# An antibody on the helices of a TPR domain

The surface this antibody covers is a set of helices and short connecting loops, where lysines and glutamates mingle with hydrophobic side chains. It belongs to a TPR domain-containing protein from Nitrosomonadales, annotated as an ancillary SecYEG translocon subunit/cell division coordinator CpoB.

Target: MSAIASLQLANILAEEKNYEAALKLLEAPHDAGFEGLFSDLKGDVLVALGKKAEAKTAYENALLKLDMDGKYRSLTQQKLEALG

Starting antibody Fv: VH: QVQLTESGPGLVAPSQSLSITCTVSGFSDIYYADHWVRQPPGKGLEWLVVILVDDAKFYNSALKSRLSISKDNSKSQVFLKMNSLQTDDTAMYYCARRDDELYWGQGTTLTVSS VL: DIELTQSPATLSVTPGDSVSLSCRASQSVSKYLHWYQQKSHESPRLLIKYASELESGIPSRFSGSGSGTDFTLSINSVETEDFGMYFCQQDYGAKLTFGGGTKLEIK

Folding the sequences together gives this model.
């Protein structure tokens, strides 16, 4: 399955509140070029699970990997800051 | 200090329903999950149900038809309801809150006896 | 659902012995495996979190190792206060699972 298809499926699973399946998919091997987006969605899932410290780590990793001038980096930064 | 306190009926007849309240104090974060866990006398721990901050609920598969969970955030309370009680539902019932650690209440004993 | 299998069910030892307790998960739980001690009539007491992190206030004779599906709790030089029940617990997703426990008892 392509990284884009896996990311879309993980997002659907998270929207359906199937957090365990989403997390398992997001932790599976994927194209390194998509690590930023995978880590960002992983952070969202971890927040829903109440895992604040691990969500913070996931968002920090996402910020290291996301395109510096992309809109997703700014949103990820805001989500990280909201954790405190 | 995080404190969780369970309040329940103590003794219930078979076929009736259990209602237990968990009251949480000393917790200020908004990122957590609330669980119910039971322990029959002399036996291991059995997870029952969780409610997440977004109101998602997940149940022990074997008990799902008899369980419900709800919460009142304004009172910092979590509620367990369990229907169709039988004598093998006799146990210590704990609430537990998970953030990065799992905080346990002291538990409340339920005895199901005729 | 994820099942946790603990072995052995009972360990009979003399104070001063070193022991290892096993916990096996039916599928990977990554590092989301925690160890508890429970004495009679008490709530569980956290010993090890995230497979290997010693909880504050727990003696350093306790240690944890493993990841994925196979986990070990080690107690180096058992003391008389260590006798009791030991449980592993996973929280990979939203659900919790507990192992059946290992009873540590005096020989």
């Amino acid at each position: 399955m392509s990284a884009i298809a896996s990311l879309q499926l993980a997002n659907i699973l998270a929207e359906e509140k199937n957090y365990e399946a989403a997390l398992k998919l997001l932790e599976a091997p994927h194209d390194a070029g998509f690590e930023g987006l995978f880590s960002d969605l992983k952070g969202d899932v971890l927040v829903a699970l109440g895992k604040k410290a691990e969500a913070k780590t996931a968002y920090e990793n996402a910020l290291l990997k996301l395109d510096m001038d992309g809109k997703y980096r700014s949103l990820t930064q805001q989500k990280l800051e909201a954790l405190g | 200090q995080v404190q969780l306190t369970e309040s329940g009926p103590g003794l219930v007849a078979p076929s009736q329903s259990l209602s237990i309240t968990c009251t949480v104090s000393g917790f200020s974060d908004i990122y957590y999950a609330d669980h119910w866990v039971r322990q029959p006398p002399g036996k291991g721990l059995e997870w029952l149900v969780v409610i997440l901050v977004d109101d998602a609920k997940f149940y022990n598969s074997a008990l799902k038809s008899r369980l419900s969970i709800s919460k009142d955030n304004s009172k910092s309370q979590v509620f367990l309801k369990m229907n169709s009680l039988q004598t093998d539902d006799t146990a210590m019932y704990y609430c537990a809150r998970r953030d990065d650690e799992l905080y346990w209440g002291q538990g409340t004993t339920l005895t199901v006896s005729s | 659902d994820i099942e946790l299998t603990q072995s052995p069910a009972t360990l009979s030892v003399t104070p001063g012995d070193s022991v290892s307790l096993s916990c096996r998960a039916s599928q990977s739980v990554s590092k989301y495996l925690h160890w508890y001690q429970q004495k009679s009539h008490e709530s569980p007491r956290l010993l090890i979190k995230y497979a290997s992190e010693l909880e504050s206030g727990i003696p350093s004779r306790f240690s944890g190792s493993g990841s994925g599906t196979d986990f070990t709790l080690s107690i180096n030089s058992v003391e008389t206060e260590d006798f009791g029940m030991y449980f592993c617990q996973q929280d990979y997703g939203a659900k919790l699972t507990f192992g059946g426990g290992t009873k540590l008892e005096i020989k």

Every structure here, and the effect of every edit, is computed rather than measured. Numbering runs sequentially along each chain, and residues without a heavy-chain or light-chain label are the target's. Each trial edits the running best and is compared with it.

## Around Lys17 and the Gly50 loop

Trial 1. Heavy-chain Ala56 rests against Lys17. Is A56I better, worse or a tie?

Prediction: worse. Isoleucine keeps that contact, but heavy-chain Asp54 loses its backbone hydrogen bond to Lys17. The added bulk may disturb CDR-H2.

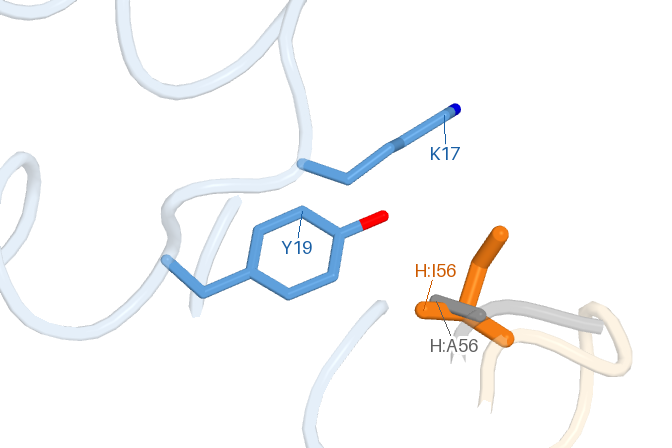
Heavy-chain A56I near Lys17 and Tyr19, with the old side chain gray, the new one orange and target residues blue. Only one of the repeated predictions is pictured each time, with dashes for its possible hydrogen bonds; only those that persist from model to model count as bonds in the text.

Trial 2. Heavy-chain Tyr31 lies against Val47, Lys52 and Leu83, and light-chain Asp91 makes a backbone hydrogen bond to Lys51. Are heavy-chain Y31N and light-chain D91V likely to reinforce the interaction?

Prediction: no, likely badly undermined. No reliable bound structure emerges. A small polar asparagine may suit that partly hydrophobic patch poorly, but either edit could be responsible.

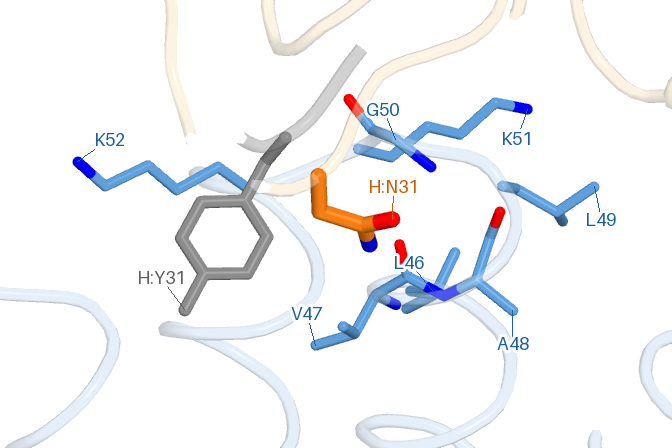
Heavy-chain Y31N, laid onto the earlier pose, near Val47, Gly50 and Lys52.

Trial 3. Heavy-chain Tyr32 grazes Gly50. Light-chain Lys31 brushes Glu54, light-chain Tyr32 packs and hydrogen-bonds with it, and light-chain Gly93 skims Glu20, Leu49 and Lys51. Is heavy-chain Y32F with light-chain K31R, Y32W and G93Y likely to make the antibody stickier?

Prediction: no, likely far less sticky. The docking becomes uncertain, perhaps because larger side chains crowd the light-chain loops.

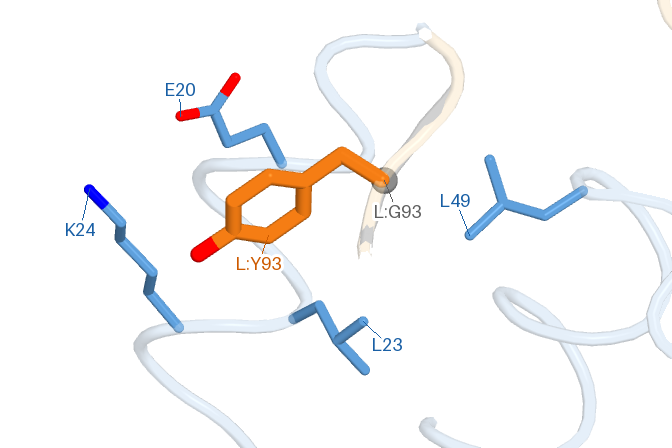
Light-chain G93Y near Glu20, Leu23, Lys24 and Leu49.

## Along CDR-H1

Trial 4. Heavy-chain Tyr31 spans Val47, Lys52 and Leu83. Is predicted binding weaker or stronger with Y31I alone?

Prediction: stronger. Isoleucine keeps Val47 and Lys52 and trades Leu83 for Gly50, while heavy-chain Asp29 gains packing against Lys52. A compact hydrophobic side chain may let this loop settle closer. Y31I joins the running best.

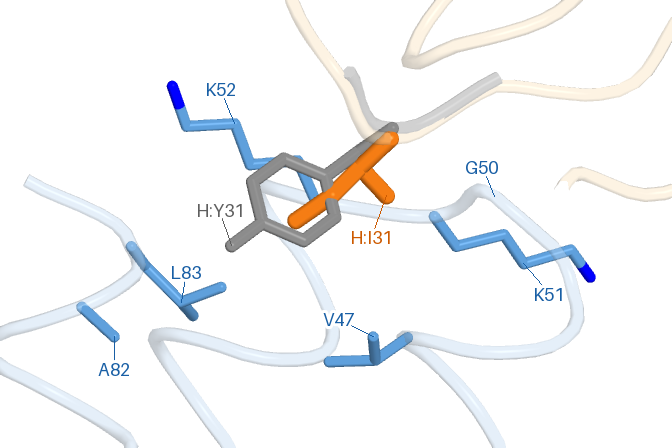
Heavy-chain Y31I among Val47, Gly50, Lys52 and Leu83.

Trial 5. Heavy-chain Asp29 forms a salt bridge with Lys52, while heavy-chain Tyr32 sits at the edge of Gly50. What do D29Y and Y32L do to predicted binding?

Prediction: it becomes much weaker. The antibody has no dependable placement. Removing the acidic partner of Lys52 is a plausible cause, though it is not tested alone.

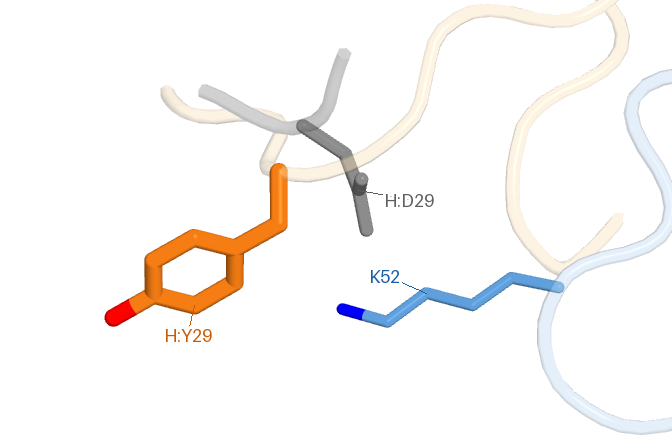
Heavy-chain D29Y, laid onto the earlier pose, beside Lys52.

Trial 6. Heavy-chain Tyr32 has only its faint contact with Gly50. Is Y32H better, worse or a tie?

Prediction: worse. Histidine is just as peripheral, and heavy-chain Asp100 stops packing against Ala53. Any effect seems indirect, and the contacts explain little.

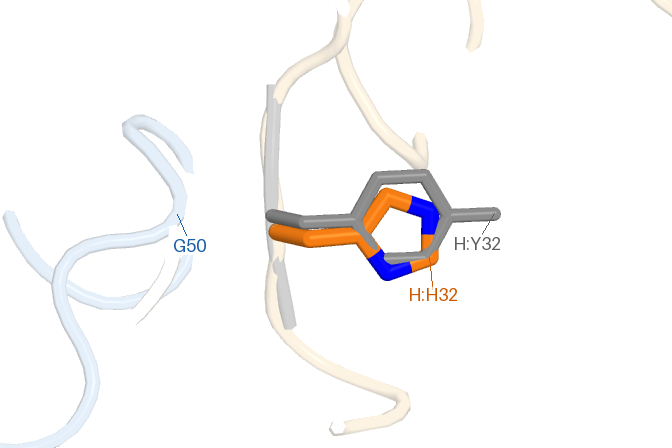
Heavy-chain Y32H beside Gly50.

## Around Glu54 and Tyr19

Trial 7. Light-chain Tyr32 lies against Lys51 and Glu54 and hydrogen-bonds to the latter. Is Y32F likely to reinforce the interaction?

Prediction: no, likely severely undermined. Phenylalanine still touches Glu54 but loses the hydrogen bond and the Lys51 contact. Gains elsewhere, including a salt bridge from light-chain Asp91 to Lys51, do not compensate. Since the edit removes only a hydroxyl, that group probably helps seat the ring against the glutamate.

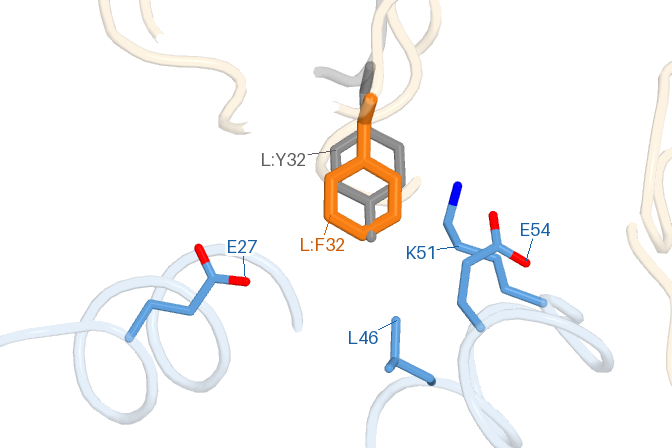
Light-chain Y32F near Lys51 and Glu54.

Trial 8. Heavy-chain Leu52 nestles against Tyr19, and light-chain Asp91 has its backbone hydrogen bond to Lys51. Are heavy-chain L52R and light-chain D91E likely to make the antibody stickier?

Prediction: no, likely much less sticky. No convincing complex forms. Arginine may fit a hydrophobic contact badly, or the longer glutamate may strain CDR-L3.

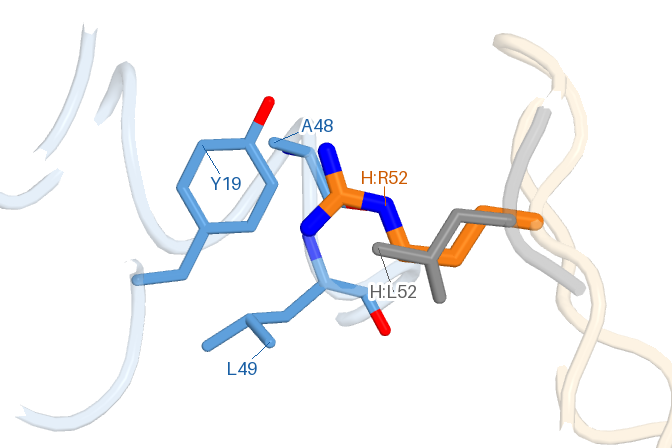
Heavy-chain L52R, laid onto the earlier pose, near Tyr19, Ala48 and Leu49.

Trial 9. Light-chain Tyr50 hardly reaches Glu54 in the running best. Is predicted binding weaker or stronger with Y50R?

Prediction: neither. Arginine forms a salt bridge with Glu54, perhaps gaining only about what it costs to pull both charges from water. The edit is not kept.

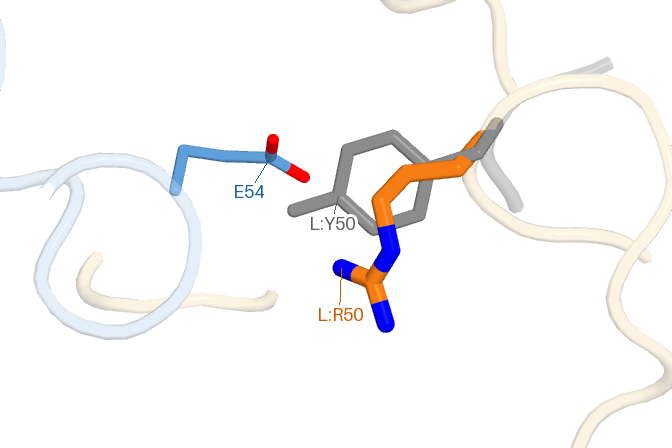
Light-chain Y50R beside Glu54.

## CDR-H3 and the surrounding loops

Trial 10. Heavy-chain Ile31 contacts Val47, Gly50 and Lys52, and heavy-chain Ala56 meets Lys17. Heavy-chain Arg98 presses on the like-charged Lys51, while heavy-chain Asp99 grazes Gly50 and Lys51. What do I31Y, A56S, R98Q and D99K do to predicted binding?

Prediction: it becomes far weaker. The binding mode is unresolved. Although one positive charge near Lys51 goes, D99K introduces another and removes an acid, which may be costly.

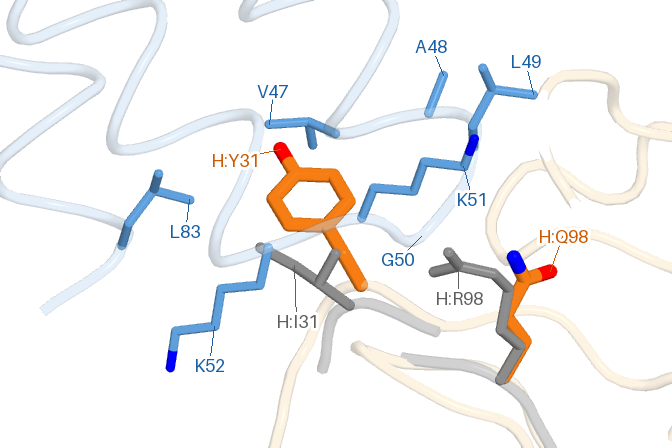
Heavy-chain I31Y and R98Q, laid onto the earlier pose, near Val47, Lys51 and Lys52.

Trial 11. Heavy-chain Leu52 touches Tyr19, heavy-chain Asp99 skims Gly50 and Lys51, and heavy-chain Asp100 packs against Ala53 and hydrogen-bonds to its backbone. Light-chain Tyr50 brushes Glu54. Is heavy-chain L52Y, D99E and D100V with light-chain Y50R better, worse or a tie?

Prediction: far worse. No trustworthy pose appears. Y50R is neutral alone, so suspicion falls on the heavy-chain edits, including a valine that cannot hydrogen-bond through its side chain.

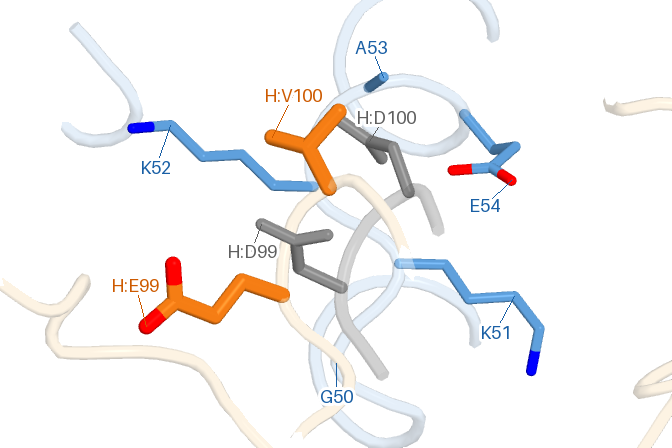
Heavy-chain D100V and D99E along the stretch from Gly50 to Glu54.

Trial 12. Heavy-chain Ala56 contacts Lys17, light-chain Gln27 hydrogen-bonds to Lys24, and light-chain Tyr32 engages Lys51 and Glu54. Light-chain Tyr92 covers Glu20, Leu23, Lys24 and Glu27, hydrogen-bonding to Glu27 and Lys51. Is heavy-chain A56M with light-chain Q27E, Y32K and Y92E likely to reinforce the interaction?

Prediction: no, likely greatly undermined. Methionine keeps the Lys17 contact, and salt bridges join light-chain Glu27 to Lys24 and light-chain Lys32 to the target's Glu27 and Glu54. But light-chain Glu92 loses the ring's packing and faces a like charge in the target's Glu27. New charge pairs apparently cannot replace the two tyrosines.

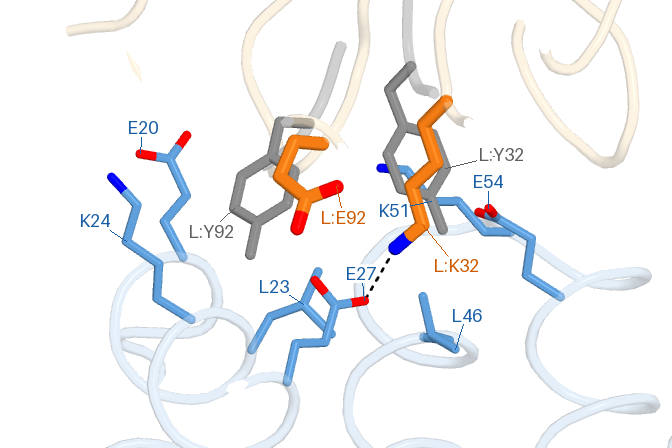
Light-chain Y92E and Y32K near Leu23, Glu27, Lys51 and Glu54.

Trial 13. Heavy-chain Ile31 sits on Val47, Gly50 and Lys52, and heavy-chain Ala56 on Lys17. Heavy-chain Phe58 grazes Lys17 and Tyr19, and heavy-chain Arg98 abuts Lys51. Are I31Y, A56S, F58I and R98M likely to make the antibody stickier?

Prediction: yes, likely stickier. The restored tyrosine regains Leu83 and hydrogen-bonds to the Ala82 backbone, serine stays against Lys17, and isoleucine brushes it. Methionine lies on Gly50 and Lys51, plausibly providing packing without arginine's repulsion. Heavy-chain Asp54 swaps a Tyr19 hydrogen bond for a Lys17 salt bridge.

Trial 10 shares I31Y and A56S, so the contrast arises at heavy-chain positions 58, 98 and 99, though no one edit can be credited. All four edits join the running best.

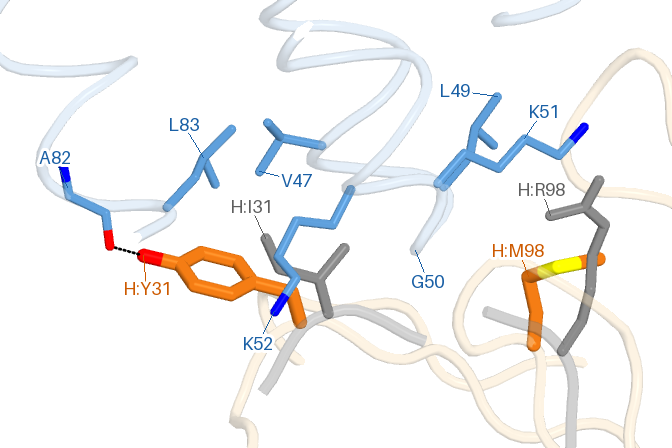
Heavy-chain I31Y and R98M near Gly50, Lys51, Ala82 and Leu83.

Trial 14. Heavy-chain Tyr32 and heavy-chain Asp99 both just reach Gly50. Is predicted binding weaker or stronger with Y32K and D99Q?

Prediction: stronger. Both new side chains remain marginal, so their own contacts do not explain the gain. Light-chain Ala94 and light-chain Lys95 acquire backbone hydrogen bonds to Glu20, while light-chain Asp91 loses a salt bridge to Lys51, suggesting a small shift in seating. Both edits are carried forward.

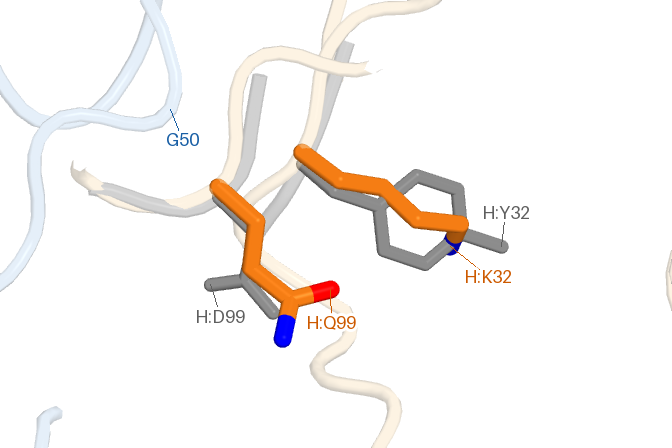
Heavy-chain D99Q and Y32K near Gly50.

## CDR-L3 and the Glu20 helix

Trial 15. Light-chain Tyr92 lies across Glu20, Leu23 and Glu27, hydrogen-bonding to Glu27 and the backbone of Leu23 and Lys24. What does Y92F do to predicted binding?

Prediction: it is essentially unchanged. Phenylalanine loses those hydrogen bonds but keeps the packing and extends it to Lys24. Here the ring seems to matter more than the hydroxyl. The running best keeps tyrosine.

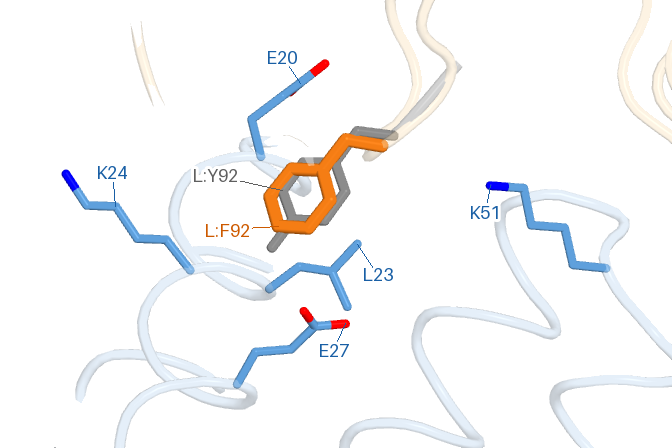
Light-chain Y92F near Glu20, Leu23, Lys24 and Glu27.

Trial 16. Light-chain Tyr32 engages Lys51 and Glu54, and light-chain Ala94 makes a backbone hydrogen bond to Glu20. Is Y32F with A94V better, worse or a tie?

Prediction: far worse. Valine gives up that bond and packs against Tyr19, Glu20 and Leu49, while light-chain Tyr92 loses its packing on Glu20 and Leu23. Phenylalanine again drops the Glu54 hydrogen bond, and trial 7 suggests that Y32F alone could account for the decline.

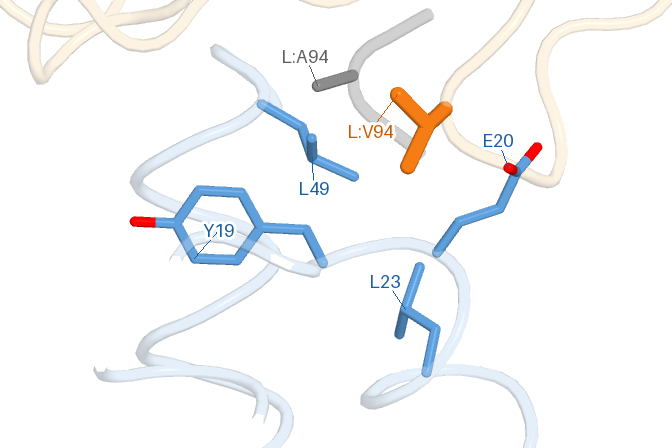
Light-chain A94V near Tyr19, Glu20, Leu23 and Leu49.

## The whole interface

The overall best comes from trial 14, with a confidently modelled interface and predicted binding far better than the start. It carries heavy-chain Y32K, A56S, F58I, R98M and D99Q, with heavy-chain position 31 back at tyrosine.

Final design: VH: QVQLTESGPGLVAPSQSLSITCTVSGFSDIYKADHWVRQPPGKGLEWLVVILVDDSKIYNSALKSRLSISKDNSKSQVFLKMNSLQTDDTAMYYCARMQDELYWGQGTTLTVSS VL: DIELTQSPATLSVTPGDSVSLSCRASQSVSKYLHWYQQKSHESPRLLIKYASELESGIPSRFSGSGSGTDFTLSINSVETEDFGMYFCQQDYGAKLTFGGGTKLEIK

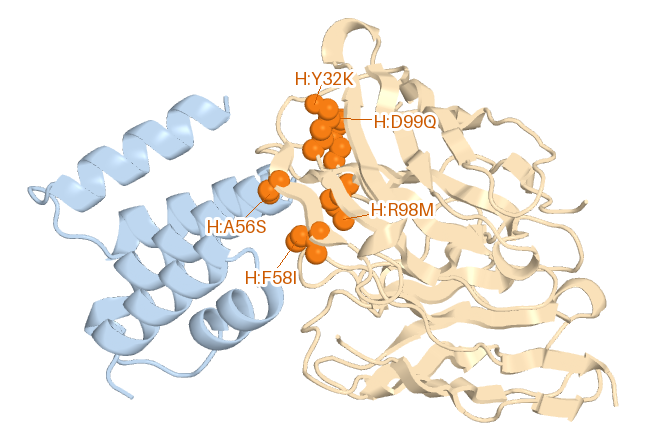
The final complex, with the target pale blue, the antibody pale orange and side chains that differ from the start as orange spheres.

The predictions favor a binder that surrounds the stretch from Gly50 to Glu54. Light-chain position 32 wants tyrosine, hydroxyl included, for Glu54. Light-chain position 92 takes either tyrosine or phenylalanine across the Glu20 helix, and heavy-chain position 31 suits isoleucine or tyrosine against Val47 and Lys52.

With less certainty, since their edits come in groups, the predictions favor heavy-chain Asp29 for Lys52, heavy-chain Asp100 for the nearby target backbone and light-chain Asp91 beside Lys51. The same goes for hydrophobic heavy-chain Leu52 on Tyr19 and uncharged heavy-chain Met98 on Lys51.

They argue against bulk at heavy-chain position 56, where a small residue sits beside Lys17, and tentatively against positive charge facing Lys51. Despite this surface's many charges, they also discourage trading well-packed aromatic rings for salt bridges.